# Nanobody substitutions against an NTF2 family protein

The target is a nuclear transport factor 2 family protein from Nocardioides.

Target sequence: MTDLPPDLLPDLPPVVAAYVAADAGTDLDAFVALFAETAVVVDDGRTFSGREGVRSWKAQTTSEFTYETSLVSHERLAAGQHRVVGHLTGDFPGGEVDLTYTFVIAEEVIERLEIDA

Starting nanobody, numbered sequentially: QVQLVESGGGLVQPGGSLRLSCAASGFIFSIIAMGWYRQAPGKQRELVARFRAGSGTRYADSVKGRFTISGDNAKNTVYLQMNSLKPEDTAVYYCNADVRVDRDVPLPEEYWGQGTQVTVSS

Predicted structure:
């Protein structure tokens, strides 16, 4: 048994784990498929609407920097609403950071994602 | 106190290349975002290229394919490789970073460098 991100986060929706895996991958279609057709992403003061908006947002992620995300805490705020802290490590300036993700999930897809630092 | 120090500006002919550097120093817990803005005479400061942790990089449409942002995780440093430079790229280039200076502060703080001049002219 490894010490890699253990499943210490009870009640974590499977789509959140899928998000972390897809975010690390290169399959943009698979990433976008995790989101509802009417999804909204709020990141860095910008808002991206619909799967087309999510696709545009993720396409800004480029090979200039790579990182791994470890989920380190989870809190259920309400039915379908989850706050998750991810610890990122990678080749970006500073090499590590904690981010707070607020997911709204319904019917096993992401309806809203807000990322705060 | 966090400081951003730019270098690498200068005079270059159209079609040429320059590489800008920006190093952050001081008390840094984490760097949330780091990148480059520019301001030409008589114009508003505009985004050139910016990395934000977790969401990737953004480029202004006018520089896509010509400019590339990169960095060095060990040095709190970001670079801007500028290729195929055009006269309209003439501007002061400013480094910008959102930095969390301590684990316990509620919000990151924004820092700006002093700027480095890039001039693209015959």
């Amino acid at each position: 048994m490894t010490d890699l991100p253990p499943d210490l986060l009870p009640d974590l929706p499977p789509v959140v784990a899928a998000y972390v895996a897809a975010d690390a991958g290169t399959d943009l279609d698979a990433f976008v498929a995790l989101f509802a057709e009417t999804a909204v992403v709020v990141d860095d003061g910008r808002t991206f609407s619909g799967r087309e908006g999510v696709r545009s947002w993720k396409a800004q992620t480029t090979s200039e920097f790579t990182y791994e995300t470890s989920l380190v805490s989870h809190e259920r705020l309400a039915a379908g609403q989850h706050r998750v802290v991810g610890h990122l490590t990678g080749d970006f300036p500073g090499g590590e950071v904690d981010l707070t993700y607020t997911f709204v999930i319904a019917e096993e897809v992401i309806e809203r994602l807000e990322i705060d630092a | 106190q966090v400081q951003l120090v730019e270098s690498g500006g200068g005079l270059v002919q159209p079609g040429g290349s320059l590489r800008l550097s920006c190093a952050a120093s001081g008390f840094i817990f984490s760097i949330i975002a780091m990148g480059w803005y520019r301001q030409a005479p008589g114009k508003q400061r505009e985004l050139v290229a910016r990395f934000r942790a977790g969401s990737g990089t953004r480029y202004a449409d006018s520089v896509k394919g010509r400019f590339t942002i990169s960095g060095d995780n060990a040095k709190n440093t970001v670079y801007l490789q500028m290729n195929s430079l055009k006269p309209e790229d003439t501007a002061v280039y400013y480094c910008n970073a959102d930095v969390r200076v301590d684990r316990d502060v509620p919000l990151p703080e924004e820092y700006w460098g002093q700027g480095t001049q890039v001039t693209v002219s015959s």

All structures and outcomes here are computed predictions, not measurements.

## Gly54Leu

The starting nanobody is the current lead, and its Gly54, in CDR2, hydrogen-bonds through the backbone to target Tyr67. If Gly54Leu is applied, predicted binding drops sharply.

The leucine reaches target Tyr67, Leu99, Tyr101 and Ile115, seemingly suitable hydrophobic company. However, the hydrogen bond disappears, as does the salt bridge from binder Arg50 to target Asp44. Making room for the side chain probably displaces the loop.

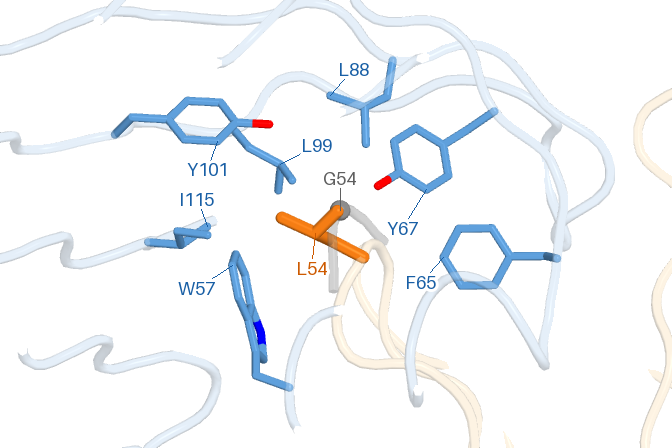
Gly54Leu near target Tyr67, Leu99, Tyr101 and Ile115, with the old side chain gray, the new one orange and target residues blue. These views use one predicted model apiece and draw its polar contacts as dashes; a bond that most other predictions lack is treated as absent in the text.

## Ser30Trp + Ile32Lys

In CDR1, Ser30 rests against target Val97 and Ile32 against target Ala117. When you put in both substitutions, predicted affinity holds about level, and the current lead stays.

Trp30 spreads over target Glu96, Val97 and Asp98, while Lys32 adds a salt bridge to target Asp116. Losses elsewhere may offset these gains, including the hydrogen bond from binder Arg100 to the backbone of target Ala117.

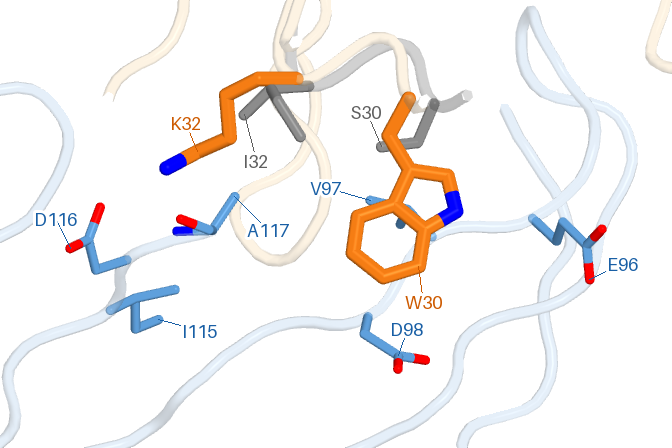
Ser30Trp + Ile32Lys beside target Glu96, Val97, Asp98, Asp116 and Ala117.

## Phe51Glu + Arg58Gly

In CDR2, Phe51 nestles among target Phe65, Phe92 and Pro93, and Arg58 lies against the like-charged target Arg46. The binder bearing both substitutions is predicted to stick far worse than the current lead.

No reliable complex emerges. Putting a carboxylate into a hydrophobic patch is a plausible cause, although the glycine may contribute too.

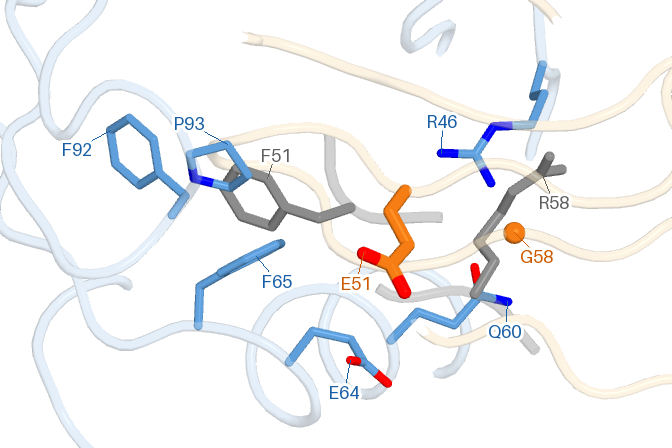
Phe51Glu + Arg58Gly with target Arg46, Phe65, Phe92 and Pro93.

## Gly54Phe + Ser55Gly

Binder Gly54 hydrogen-bonds to target Tyr67, and its neighbor Ser55 to target Asp43 and Thr61. If both substitutions are applied, binding is expected to fall steeply.

The variant's placement is too uncertain to read contacts from. Bulk at position 54 is again suspect, but the serine hydroxyl is removed at the same time.

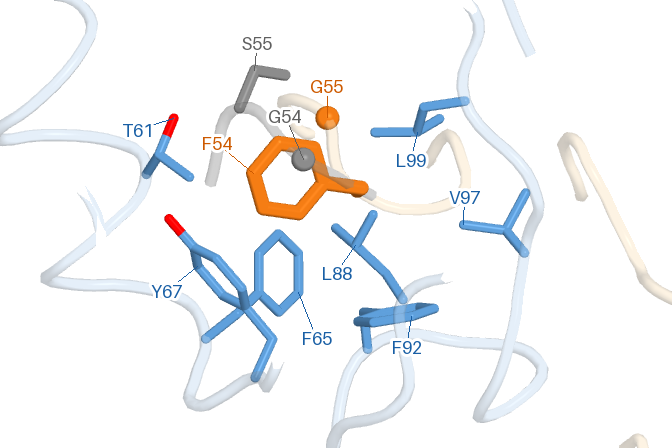
Gly54Phe + Ser55Gly near target Thr61, Tyr67, Leu88 and Leu99.

## Phe51Pro

The ring of binder Phe51 meets target Phe65, Phe92 and Pro93. When you put proline here, modelled affinity falls a long way.

The variant finds no convincing binding position. Proline removes the aromatic surface and also restricts the backbone, and either effect could unsettle CDR2.

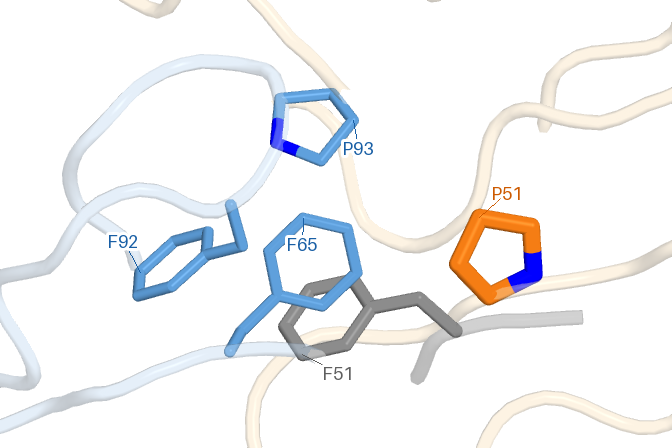
Phe51Pro opposite target Phe65, Phe92 and Pro93.

## Ser30Arg + Gly54Phe + Ser55Gly

Binder Ser30 touches target Val97, while Gly54 and Ser55 hydrogen-bond to target Tyr67, Asp43 and Thr61. The binder bearing all three substitutions is predicted to hold on much less well than the current lead.

Again the complex is uncertain. The CDR2 pair has this effect without Ser30Arg, so we learn only that the arginine does not rescue it.

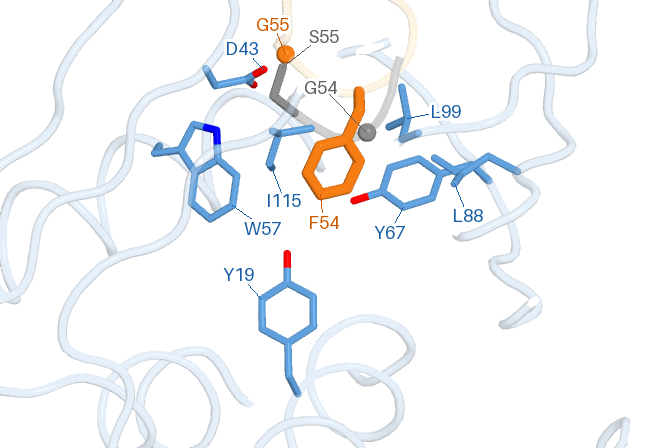
The Gly54Phe + Ser55Gly part of this variant, near target Asp43, Trp57, Tyr67 and Leu99.

## Phe51Ser

This substitution puts a small polar group where binder Phe51 meets target Phe65, Phe92 and Pro93. If it is applied, predicted binding goes down.

Ser51 retains only target Phe65. Binder Ala53 now touches target Phe92, but binder Arg52 loses its salt bridge to target Asp44. The phenylalanine ring thus appears both to cover the hydrophobic patch and to position its neighbors.

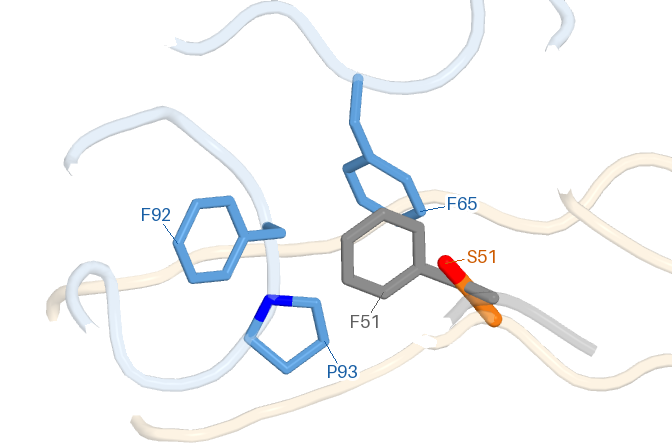
Phe51Ser opposite target Phe65, Phe92 and Pro93.

## Tyr59Phe + Leu107Val

Tyr59, in CDR2, lies against target Glu64 and hydrogen-bonds to it; Leu107, in CDR3, has no lasting target contact. When you put in both substitutions, predicted affinity rises, and this variant becomes the current lead.

Phe59 still touches target Glu64, and binder Thr57 now hydrogen-bonds to that glutamate, perhaps compensating for the missing hydroxyl. Val107 makes no persistent contact. These changes do not clearly explain the gain, and neither substitution can be credited alone.

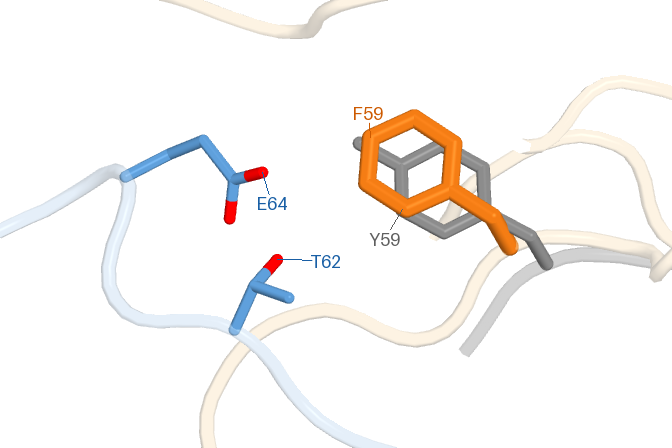
Tyr59Phe beside target Thr62 and Glu64.

## Phe59Trp

Binder Phe59 leans on target Glu64 without a hydrogen bond. The binder bearing Phe59Trp is predicted to stick better than the current lead, and replaces it.

Trp59 touches and hydrogen-bonds to both target Thr62 and Glu64. Its indole combines a broader ring with a hydrogen-bond donor, which likely suits this polar loop. The gain comes even though binder Ser55 loses its bond to target Asp43.

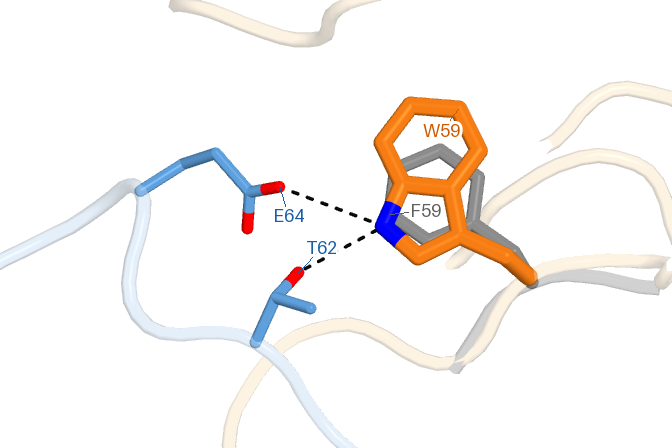
Phe59Trp beside target Thr62 and Glu64.

## Ser30Val + Arg58Thr + Pro108Ile

Binder Ser30 touches target Val97, Arg58 touches target Arg46 and Gln60, and Pro108, in CDR3, touches target Ala117. If all three substitutions are applied, computed binding goes down.

Val30 keeps its partner, and Thr58 trades charge repulsion for a hydrogen bond to target Arg46. But Ile108 only grazes target Ala117, and binder Ser55 and Arg100 lose hydrogen bonds to target Thr61 and Ala117, respectively. These losses may outweigh the relief at position 58, though no single substitution can be blamed.

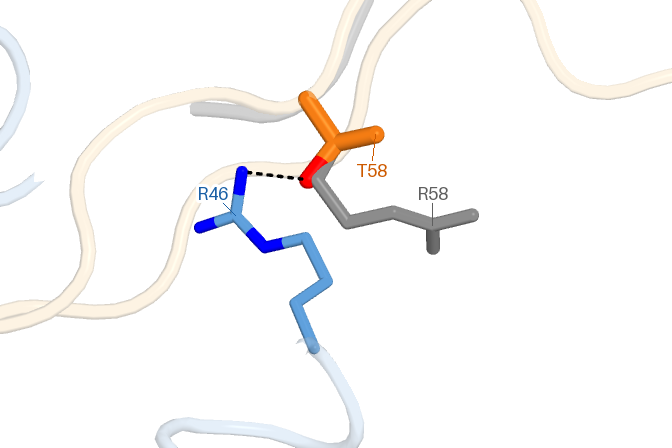
Arg58Thr beside target Arg46, with the old binder laid onto the new pose.

## Ser30Leu + Gly54Arg + Ser55His

In the current lead, Ser30 touches target Val97, and the backbones of Gly54 and Ser55 hydrogen-bond to target Tyr67 and Thr61. When you put in these three substitutions, expected affinity falls sharply.

No dependable binding arrangement is found. Crowding around position 54 would fit the earlier results, although the other substitutions cannot be excluded.

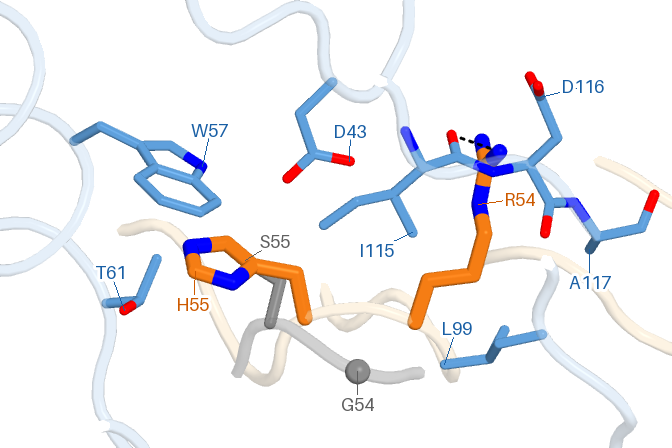
Gly54Arg + Ser55His near target Asp43, Trp57, Thr61 and Ile115.

## Gly54Tyr

Here binder Gly54, with its backbone bond to target Tyr67, changes alone. The binder bearing Gly54Tyr is predicted to stick far worse than the current lead.

The tyrosine hydrogen-bonds to target Asp43 and contacts target Thr61, Tyr67, Leu88 and Leu99. Meanwhile CDR1 lets go: binder Ser30 leaves target Val97, and binder Ile31 and Met34 leave target Pro93. As with leucine, a side chain that looks well accommodated locally seems to shift the rest of the nanobody.

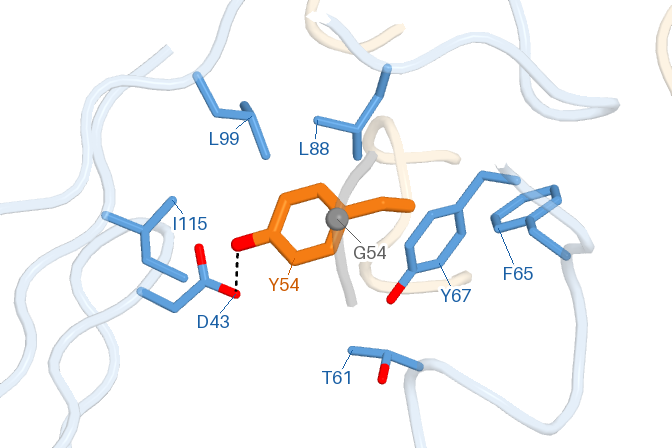
Gly54Tyr among target Asp43, Thr61, Tyr67, Leu88 and Leu99.

## Asp98Lys + Arg103Glu + Pro108Phe

In CDR3, Asp98 sits near the like-charged target Asp44, Arg103 has no stable target contact, and Pro108 touches target Ala117. If all three substitutions are applied, predicted binding goes up, and the variant becomes the current lead.

Lys98 forms a salt bridge with target Asp44 and hydrogen-bonds to the backbone of target Ala117. Phe108 settles against target Val97, while Glu103 has no lasting partner. Binder Ile32 moves onto target Leu99 and Asp116, and binder Phe51 exchanges target Pro93 for Tyr67. Turning repulsion into attraction is an appealing explanation, but the lysine's contribution is not isolated.

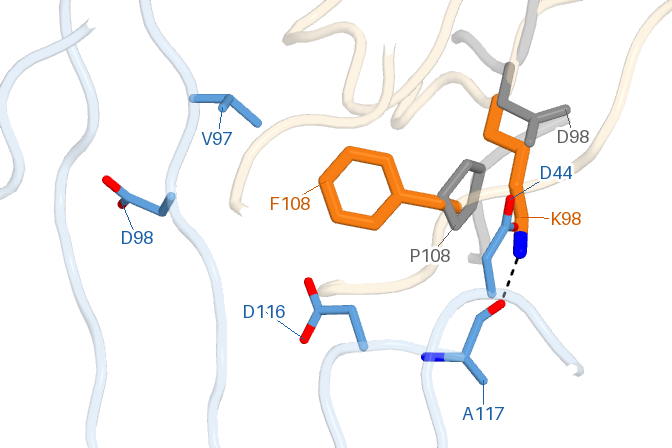
Asp98Lys + Pro108Phe with target Asp44, Val97 and Ala117.

## Arg52Asn + Ser55Gly

Arg52, in CDR2, forms salt bridges with target Asp43 and Asp44 and hydrogen-bonds to the backbone of target Ile115. In this lead, binder Ser55 bonds to target Asp43 and Thr61. When you put in both substitutions, predicted affinity falls steeply.

The modelled complex is unreliable. Asparagine lacks arginine's charge and reach, and glycine has no hydroxyl, so together they probably leave the target's acidic pair poorly matched.

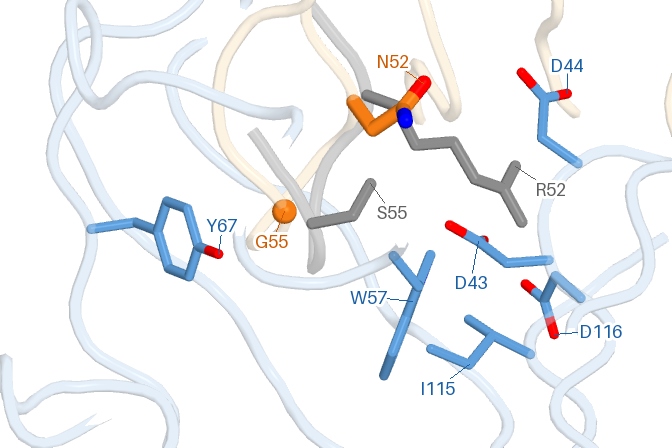
Arg52Asn + Ser55Gly near target Asp43, Asp44 and Ile115, with the variant laid onto the earlier design's pose.

## Ser30Asn + Phe108Leu

Binder Ser30 and Phe108 both touch target Val97. The binder bearing this pair of substitutions is predicted to stick worse than the current lead.

Asn30 adds a hydrogen bond to the backbone of target Glu96, but Leu108 contacts target Ala117 in place of Val97. Binder Ile32 returns to target Ala117, and binder Phe51 loses target Tyr67. The ring at 108 may support the lead's arrangement, though the asparagine could also be responsible.

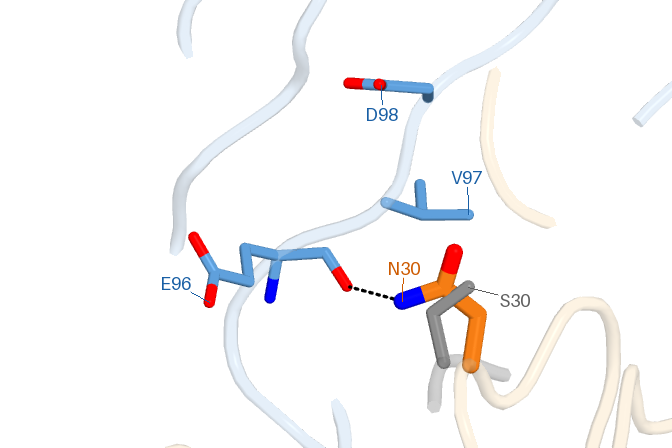
Ser30Asn beside target Glu96, Val97 and Asp98.

## Phe51Leu + Arg52His

Binder Phe51 contacts target Phe65, Tyr67 and Phe92, while Arg52 engages target Asp43, Asp44 and Ile115. If both substitutions are applied, binding is expected to drop greatly.

The prediction yields no trustworthy complex. Leucine is hydrophobic but lacks the ring, and histidine is shorter than arginine and mostly neutral. Either change could undermine CDR2.

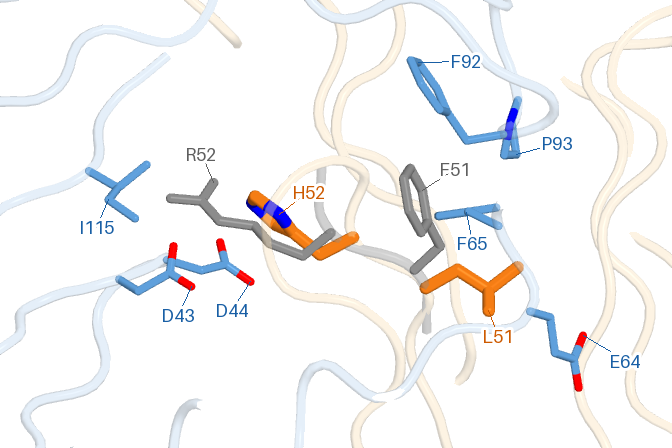
Phe51Leu + Arg52His with target Asp43, Asp44, Phe65 and Phe92.

## The resulting design

The best design overall carries Tyr59Trp + Asp98Lys + Arg103Glu + Leu107Val + Pro108Phe. It is predicted to bind far better than the starting nanobody, with a confidently modelled interface.

Final sequence: QVQLVESGGGLVQPGGSLRLSCAASGFIFSIIAMGWYRQAPGKQRELVARFRAGSGTRWADSVKGRFTISGDNAKNTVYLQMNSLKPEDTAVYYCNAKVRVDEDVPVFEEYWGQGTQVTVSS

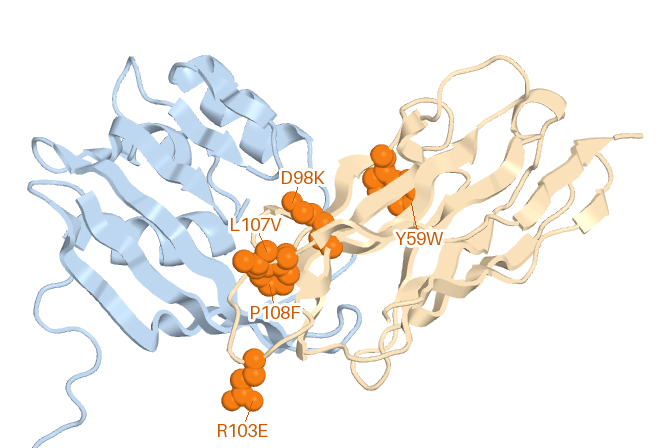
The whole final complex, with the target pale blue, the binder pale orange and side chains that differ from the start as orange spheres.

## What this target wants from a binder

The predictions favor an interface built around CDR2. Binder position 51 does best as phenylalanine against target Phe65, Tyr67 and Phe92. Position 59 prefers tryptophan, offering both surface and hydrogen bonding to target Thr62 and Glu64. Position 54 is best left as glycine: every replacement tried is bulky, and every variant carrying one fares far worse.

The predictions also favor positive charge facing target Asp43 and Asp44, supplied by binder Arg50, Arg52 and Lys98, with Ser55 hydrogen-bonding alongside. Hydrophobic contacts from binder Phe108 to target Val97 and from Ile32 to target Leu99 complete the arrangement. The evidence for Arg52, Ser55, Lys98 and Phe108 comes from combined substitutions, while Arg50 is never varied.

Avoid bulk at binder position 54, loss of the ring at 51, and shorter or neutral residues at 52 and 55 in combination with other CDR2 changes. Judge each new contact against what the rest of the interface gives up, since added contacts often accompany weaker predicted binding here.